# Fitting a helical minibinder to a HoxA-like regulator

The surface this binder covers has two parts: a largely hydrophobic patch of helical side chains, and neighboring loops that mix charged and polar residues with a methionine. It belongs to a HoxA-like transcriptional regulator from Gammaproteobacteria, and the 75-residue binder lays two helices across it.

Target sequence: MKILYVENHKAFISAVKREFLSDYDVEVAPDIKSAKAMFNDTYHLVLCDYDLDDGKGTEVVSYIREISATIPIIAASSHEKGNSLLVQAGANIICGKMDFRSLPNCIDRIINEI

Starting binder: NEEEIEKEFESFLKDFKRMMKQAKKRFKKNKKLLKKKLFQLFEFFLAIIAEHFTKKQLKRFKKAYKKLYKKLINN

A model of the two together, with the target as the first chain:
């Protein structure tokens, strides 16, 4: 399974990948520009933060929804309002950034429900 | 450069503090669970800070944690 993880804090992602996402093929986009350039139909799931260095993650979610109506997108922000805005833009569920230990469970749920 | 690293640290610390406050909202009626969650967040972020940032930034992180922890637990 190939995952696009859109998050500006590379050190955080590296630790989460190593500890909780080691069974997945995780590629990191640190900003909106990178996420748009990297996204394609080989990804099976997207994790998206709200606050990025070049804007808001809702722009990434909206972009992806123009291309794929069905790819699973998890809102993964430390912002409660940010997570709500990501869902409004087209994310399917919320697995907030403080719940990073639950990411495997959140991923299993969204994949099994689709 | 030092300026970029400091900006990254401050952004990282801001996210950490936001997560601590979210933990308080979720566990406000269960102090044991709140303390457990705050320590889990601290331990995970401490390892990251120690690996990727300076010793001065590590000290600032620990100080910020202690200050916010006391505030959240005592309220």
């Amino acid at each position: 399974m190939k995952i696009l993880y859109v998050e500006n804090h590379k050190a955080f992602i590296s630790a989460v990948k190593r500890e909780f996402l080691s069974d997945y093929d995780v590629e990191v986009a640190p900003d909106i520009k990178s996420a748009k350039a990297m996204f394609n139909d080989t990804y099976h799931l997207v994790l998206c933060d709200y606050d990025l260095d070049d804007g808001k993650g809702t722009e990434v979610v909206s972009y992806i929804r123009e291309i794929s109506a069905t790819i699973p997108i998890i809102a993964a922000s430390s912002h409660e309002k940010g997570n709500s805005l990501l869902v409004q833009a087209g994310a399917n569920i919320i697995c907030g950034k403080m719940d990073f230990r639950s990411l495997p469970n959140c991923i299993d749920r969204i994949i099994n429900e689709i | 450069n030092e300026e970029e690293i400091e900006k990254e640290f401050e952004s990282f610390l801001k996210d950490f503090k936001r997560m601590m406050k979210q933990a308080k909202k979720r566990f406000k009626k269960n102090k044991k669970l709140l303390k457990k969650k705050l320590f889990q967040l601290f331990e995970f972020f401490l390892a990251i800070i120690a690996e990727h940032f300076t010793k001065k930034q590590l000290k600032r992180f620990k100080k910020a944690y202690k200050k916010l922890y006391k505030k959240l637990i005592n309220n």

All structures and outcomes here are predictions from modeled interfaces, not measurements. Each mutant is compared with the parent sequence, the best design so far, and only improvements carry forward.

## 1. What does A47M do?

Binder A47, on helix 2, makes no lasting contact with the target.

Prediction: Binding is essentially unchanged. The methionine reaches target E19, and binder K37 pairs with target D99, but these additions bring no clear benefit.

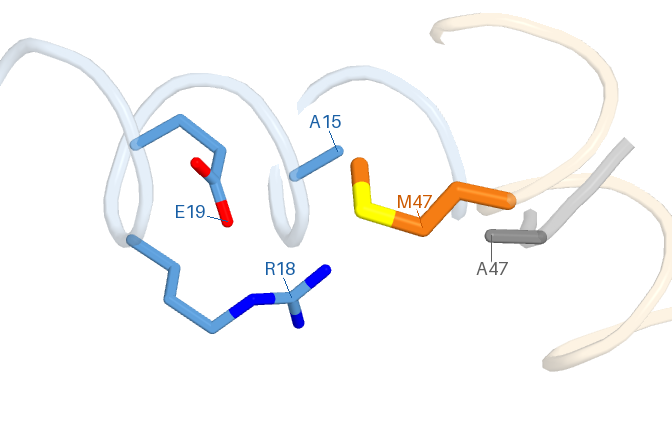
A47M near target A15, R18 and E19, with the old side chain gray, the new one orange and target residues blue. Dashes in these pictures mark polar contacts in a single prediction; the text counts only contacts that most of the models share.

## 2. How does M19Y fare?

On helix 1, binder M19 nestles against target S78, K97 and M98.

Prediction: Tyrosine is expected to hurt badly. No reliable bound arrangement emerges, perhaps because a rigid ring cannot fit where flexible methionine does.

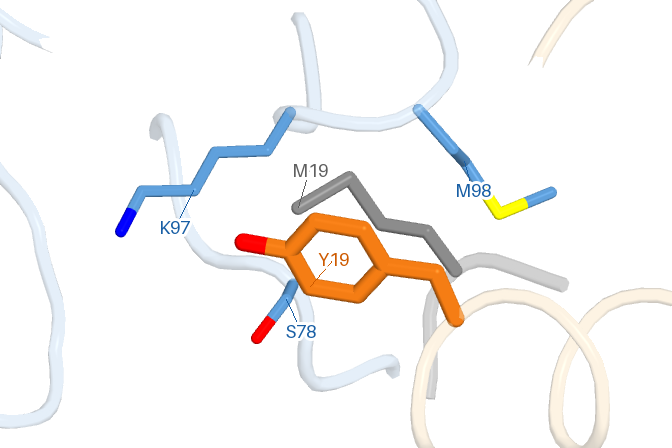
M19Y with target S78, K97 and M98.

## 3. What happens with Q22E?

Binder Q22, on helix 1, hydrogen-bonds to the backbone of target S78 and leans on M98.

Prediction: This is a better predicted binder, and Q22E enters the parent sequence. Glutamate lies against target H79 and M98. Binder K37 gains a salt bridge to target D99, while binder K25 loses its bridge to target E80, so the benefit may be indirect.

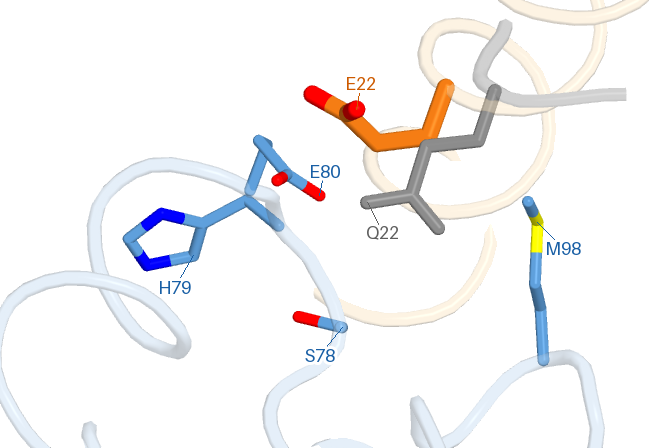
Q22E with target S78, H79, E80 and M98.

## 4. What does E22D change?

Aspartate shortens binder E22, which rests on target H79 and M98, by one carbon.

Prediction: The mutation is predicted to diminish binding. Aspartate shifts to target E80, hydrogen-bonding to its backbone. That brings like charges close together, a plausible cost.

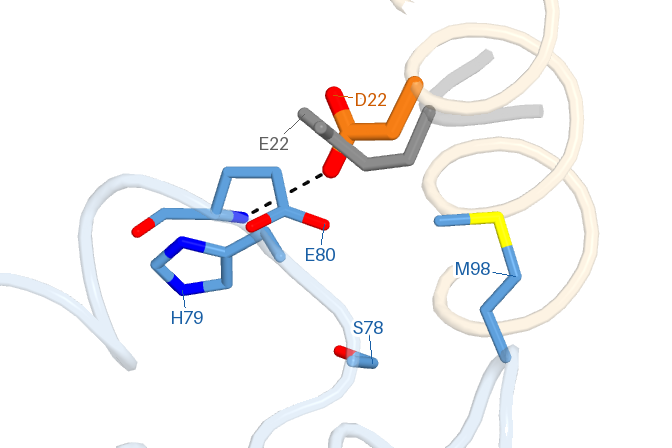
E22D with target S78, H79, E80 and M98.

## 5. How does A23K play out?

Binder A23, on helix 1, only grazes target M98.

Prediction: Lysine is expected to destabilize the complex severely. The binder cannot be placed with confidence, suggesting that a long, charged side chain is hard to accommodate here.

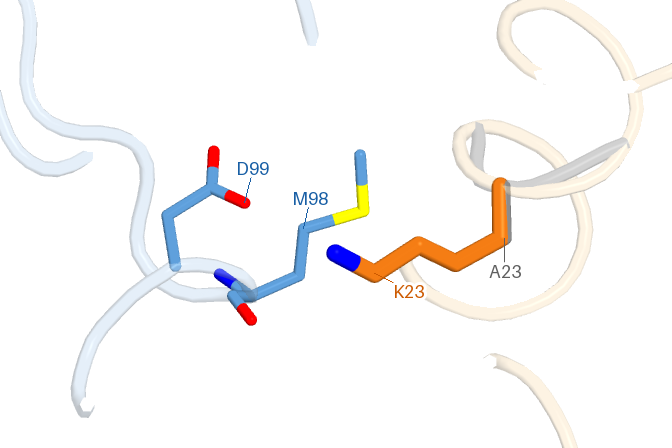
A23K overlaid on the parent's pose, near target M98 and D99.

## 6. What about E22M?

Methionine removes the charge from binder E22, beside target H79 and M98.

Prediction: The mutant is a poorer predicted binder. Methionine touches target H79, E80 and M98, and binder K25 regains its bridge to target E80. These contacts do not explain the loss.

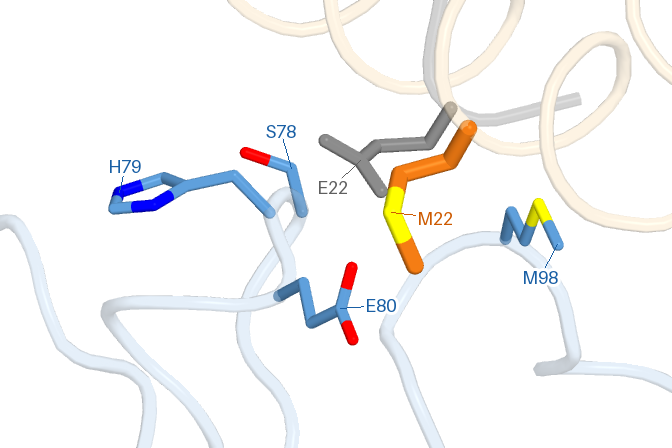
E22M with target S78, H79, E80 and M98.

## 7. What does I5L do?

Binder I5, early in helix 1, has no persistent partner on the target.

Prediction: Binding stays about level. Leucine finds no partner either, which probably makes this conservative swap immaterial.

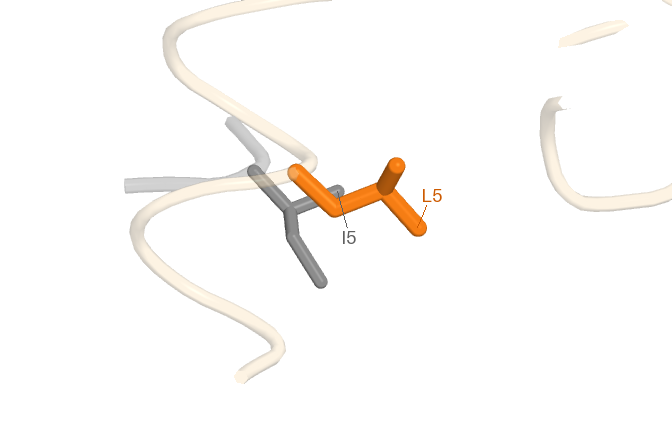
I5L, with no target residue close enough to draw.

## 8. How does F44L fare?

Binder F44, on helix 2, sits among target F12, A15, V16, F20 and F100.

Prediction: Leucine is expected to diminish binding sharply. It holds no steady contact with the target. Although hydrophobic, it appears too small to span this patch.

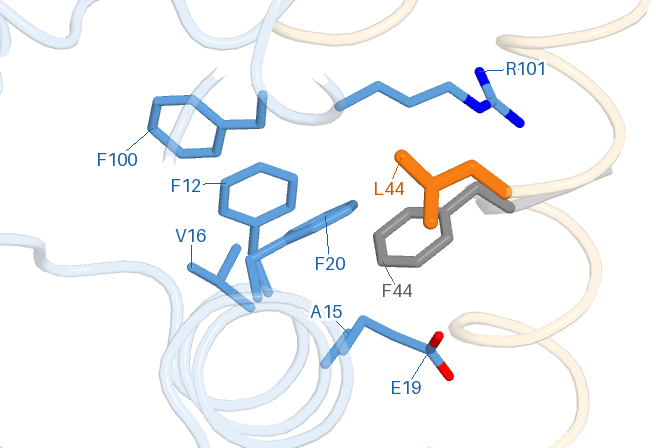
F44L with target residues including F12, A15, V16, F20 and F100.

## 9. What happens with F44R?

Arginine replaces the ring that binder F44 presses into the patch around target F12, F20 and F100.

Prediction: This is a far poorer predicted binder, with no dependable bound pose. Burying a charge among nonpolar side chains is the likely problem.

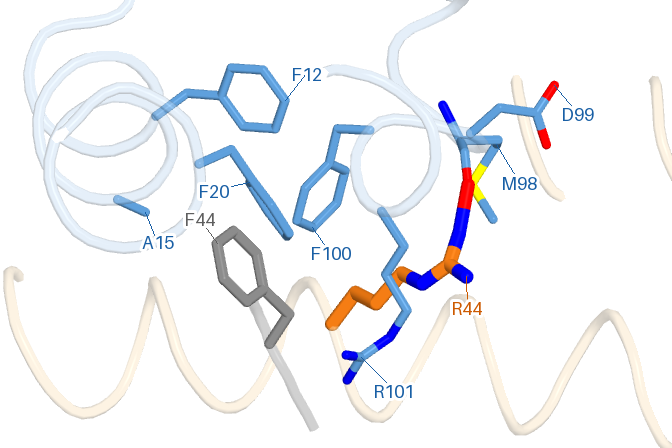
F44R with target residues including F12, F20, F100 and R101.

## 10. What does F44Y change?

Tyrosine adds a hydroxyl to binder F44, whose ring meets target F12, A15, V16, F20 and F100.

Prediction: The addition is expected to hurt. Of those partners only F20 remains, while binder E8 and F53 pick up target A11. The binder may shift to avoid burying the hydroxyl.

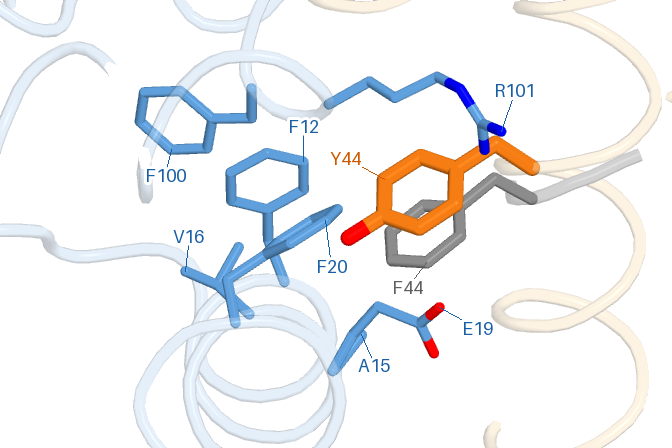
F44Y with target residues including F12, V16, E19, F20 and F100.

## 11. How does F45H play out?

Binder F45, also on helix 2, lies against target F12.

Prediction: Histidine is expected neither to help nor to hurt. It merely brushes target F12, and binder E22 gains a hydrogen bond to the backbone of target E80. The original packing may be dispensable, or the new bond may compensate.

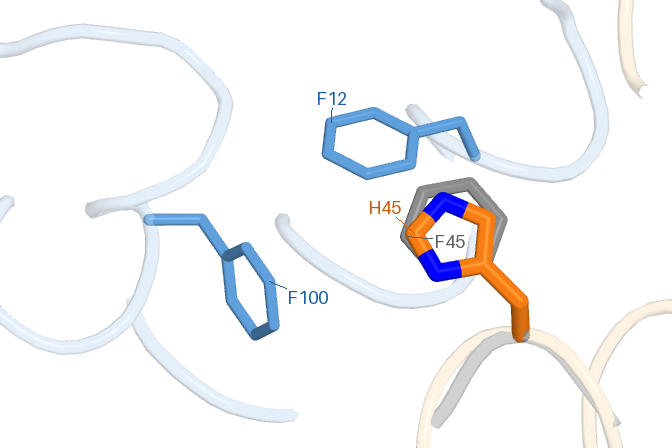
F45H with target F12 and F100.

## 12. What about I48F?

Binder I48, a turn further along helix 2, covers target A11, F12 and A15.

Prediction: The mutation is predicted to destabilize the complex greatly. The ring keeps target F12 and A15 but loses A11, and binder F12 and D15 stop packing against target H9. The extra bulk may lever helix 1 out of position.

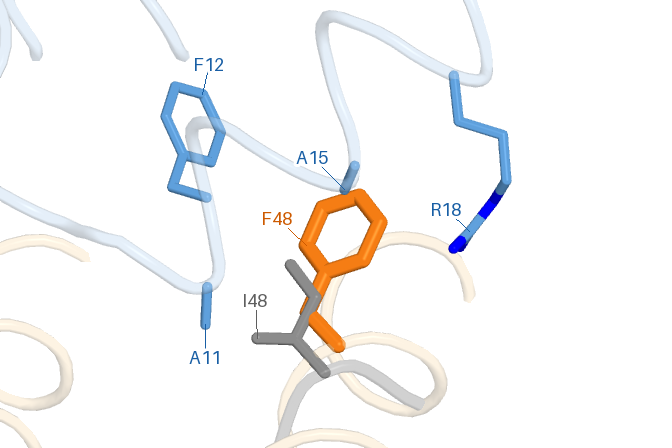
I48F with target A11, F12, A15 and R18.

## 13. What does E22R do?

Arginine reverses the charge of binder E22, next to target H79 and M98.

Prediction: Binding is expected to fall steeply, and no convincing complex forms in the model. Taken with glutamine, aspartate and methionine, this suggests that the site favors glutamate's combination of length and negative charge.

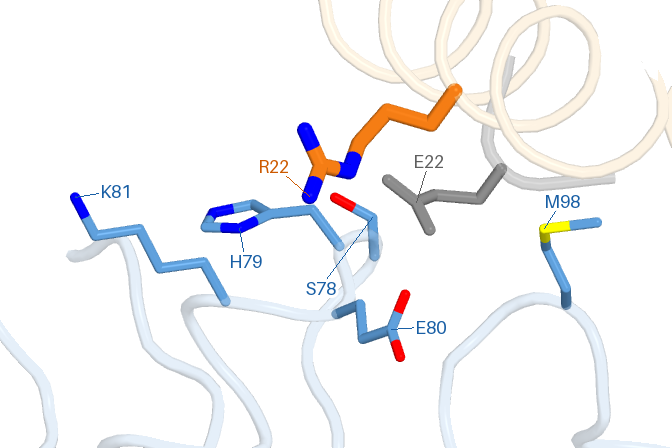
E22R with target S78, H79, E80, K81 and M98.

## 14. How does F44H fare?

Histidine puts a smaller, polar ring where binder F44 meets target F12, A15, V16, F20 and F100.

Prediction: The swap is predicted to destabilize the complex. Histidine gives up that packing and hydrogen-bonds to target E19, which probably cannot repay the lost hydrophobic burial.

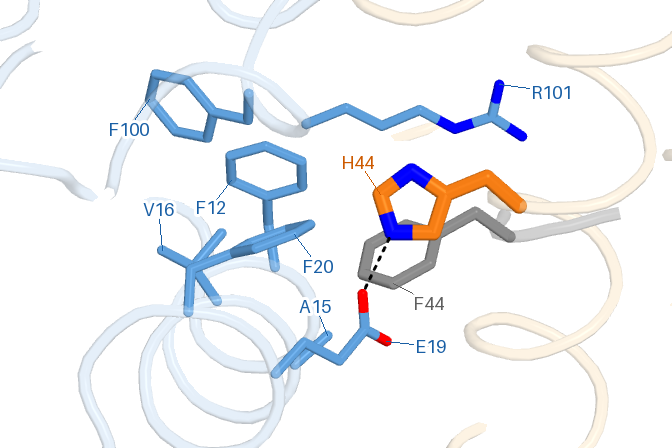
F44H with target residues including F12, V16, E19, F20 and F100.

## 15. What happens with F12W?

The binder's F12, on helix 1, touches target H9 and the target's own F12.

Prediction: Tryptophan makes a much poorer predicted binder. It retains only target H9, and binder F44 loses target V16. The larger ring seems to disturb the neighboring hydrophobic fit.

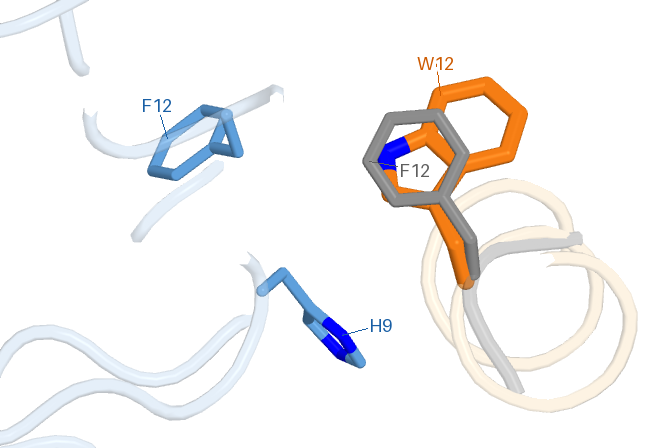
Binder F12W with target H9 and F12.

## 16. What does F12L change?

Leucine replaces the ring that binder F12 sets against target H9 and F12.

Prediction: The mutation is predicted to boost binding, and F12L joins Q22E in the parent sequence. Leucine touches only target H9, so the contacts do not explain the gain. Given the tryptophan result, less bulk may let the helices settle more comfortably.

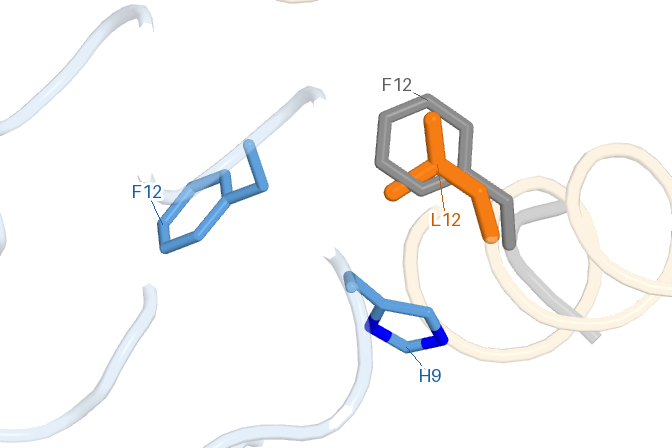
Binder F12L with target H9 and F12.

## 17. How does H52N play out?

Binder H52, at the end of helix 2, rests on target A11.

Prediction: Little changes in expected binding. Asparagine keeps the same contact, which apparently does not require a ring.

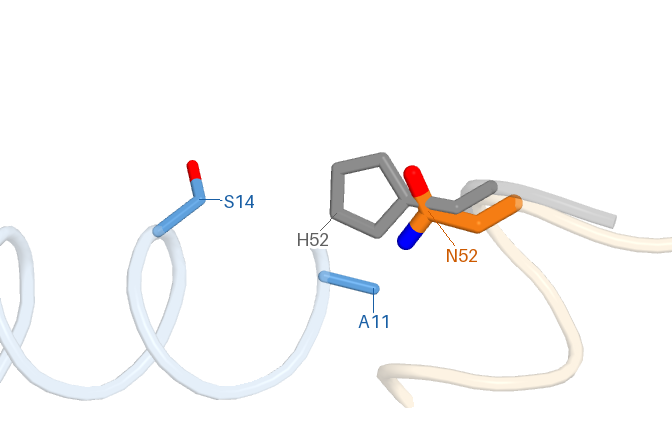
H52N with target A11 and S14.

## 18. What about Q40E?

Binder Q40, on helix 2, makes only glancing contact with target R101.

Prediction: Glutamate is expected to help, and Q40E is kept. It lies along target R101 and forms a salt bridge with it. That charge pairing likely outweighs the loss of a hydrogen bond between binder D15 and target H9.

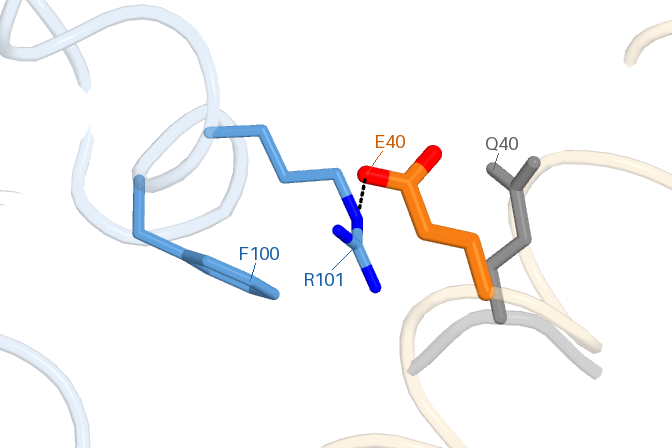
Q40E with target F100 and R101.

## What this target wants

The best design combines F12L+Q22E+Q40E and is a far better predicted binder than the starting sequence.

Final binder: NEEEIEKEFESLLKDFKRMMKEAKKRFKKNKKLLKKKLFELFEFFLAIIAEHFTKKQLKRFKKAYKKLYKKLINN

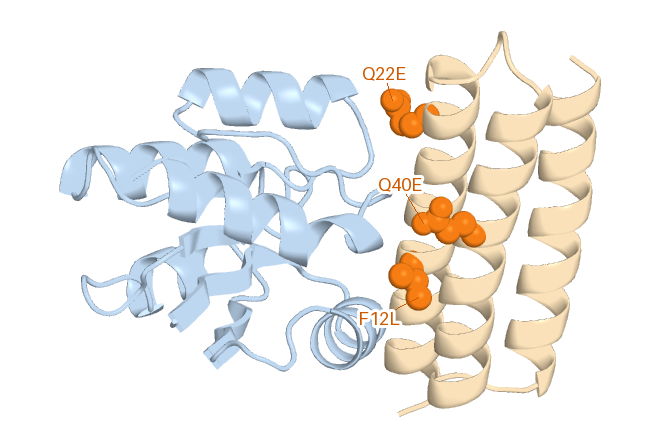
The whole final complex, with the target pale blue, the binder pale orange and the side chains changed from the start as orange spheres.

On the hydrophobic patch, the predictions favor phenylalanine at binder position 44 over leucine, tyrosine, histidine or arginine. Around it they prefer moderate aliphatic side chains, isoleucine at 48 and leucine at 12, to larger rings. Binder positions 5, 45, 47 and 52 each tolerate the one substitution tried.

Along the loops around target S78 and M98, they favor flexible methionine at binder position 19, glutamate at 22 and small alanine at 23. Glutamate at binder position 40 complements target R101. The final model also pairs binder D15 with target K97, binder R18 with target D51, and binder K37 with target D99, though no mutant tests those positions.

The predictions thus favor an aromatic anchor, uncrowded neighbors and matched charges around them. They warn against polarity or a smaller side chain at binder position 44, extra bulk at 12, 19 or 48, and long, positive side chains at 22 or 23.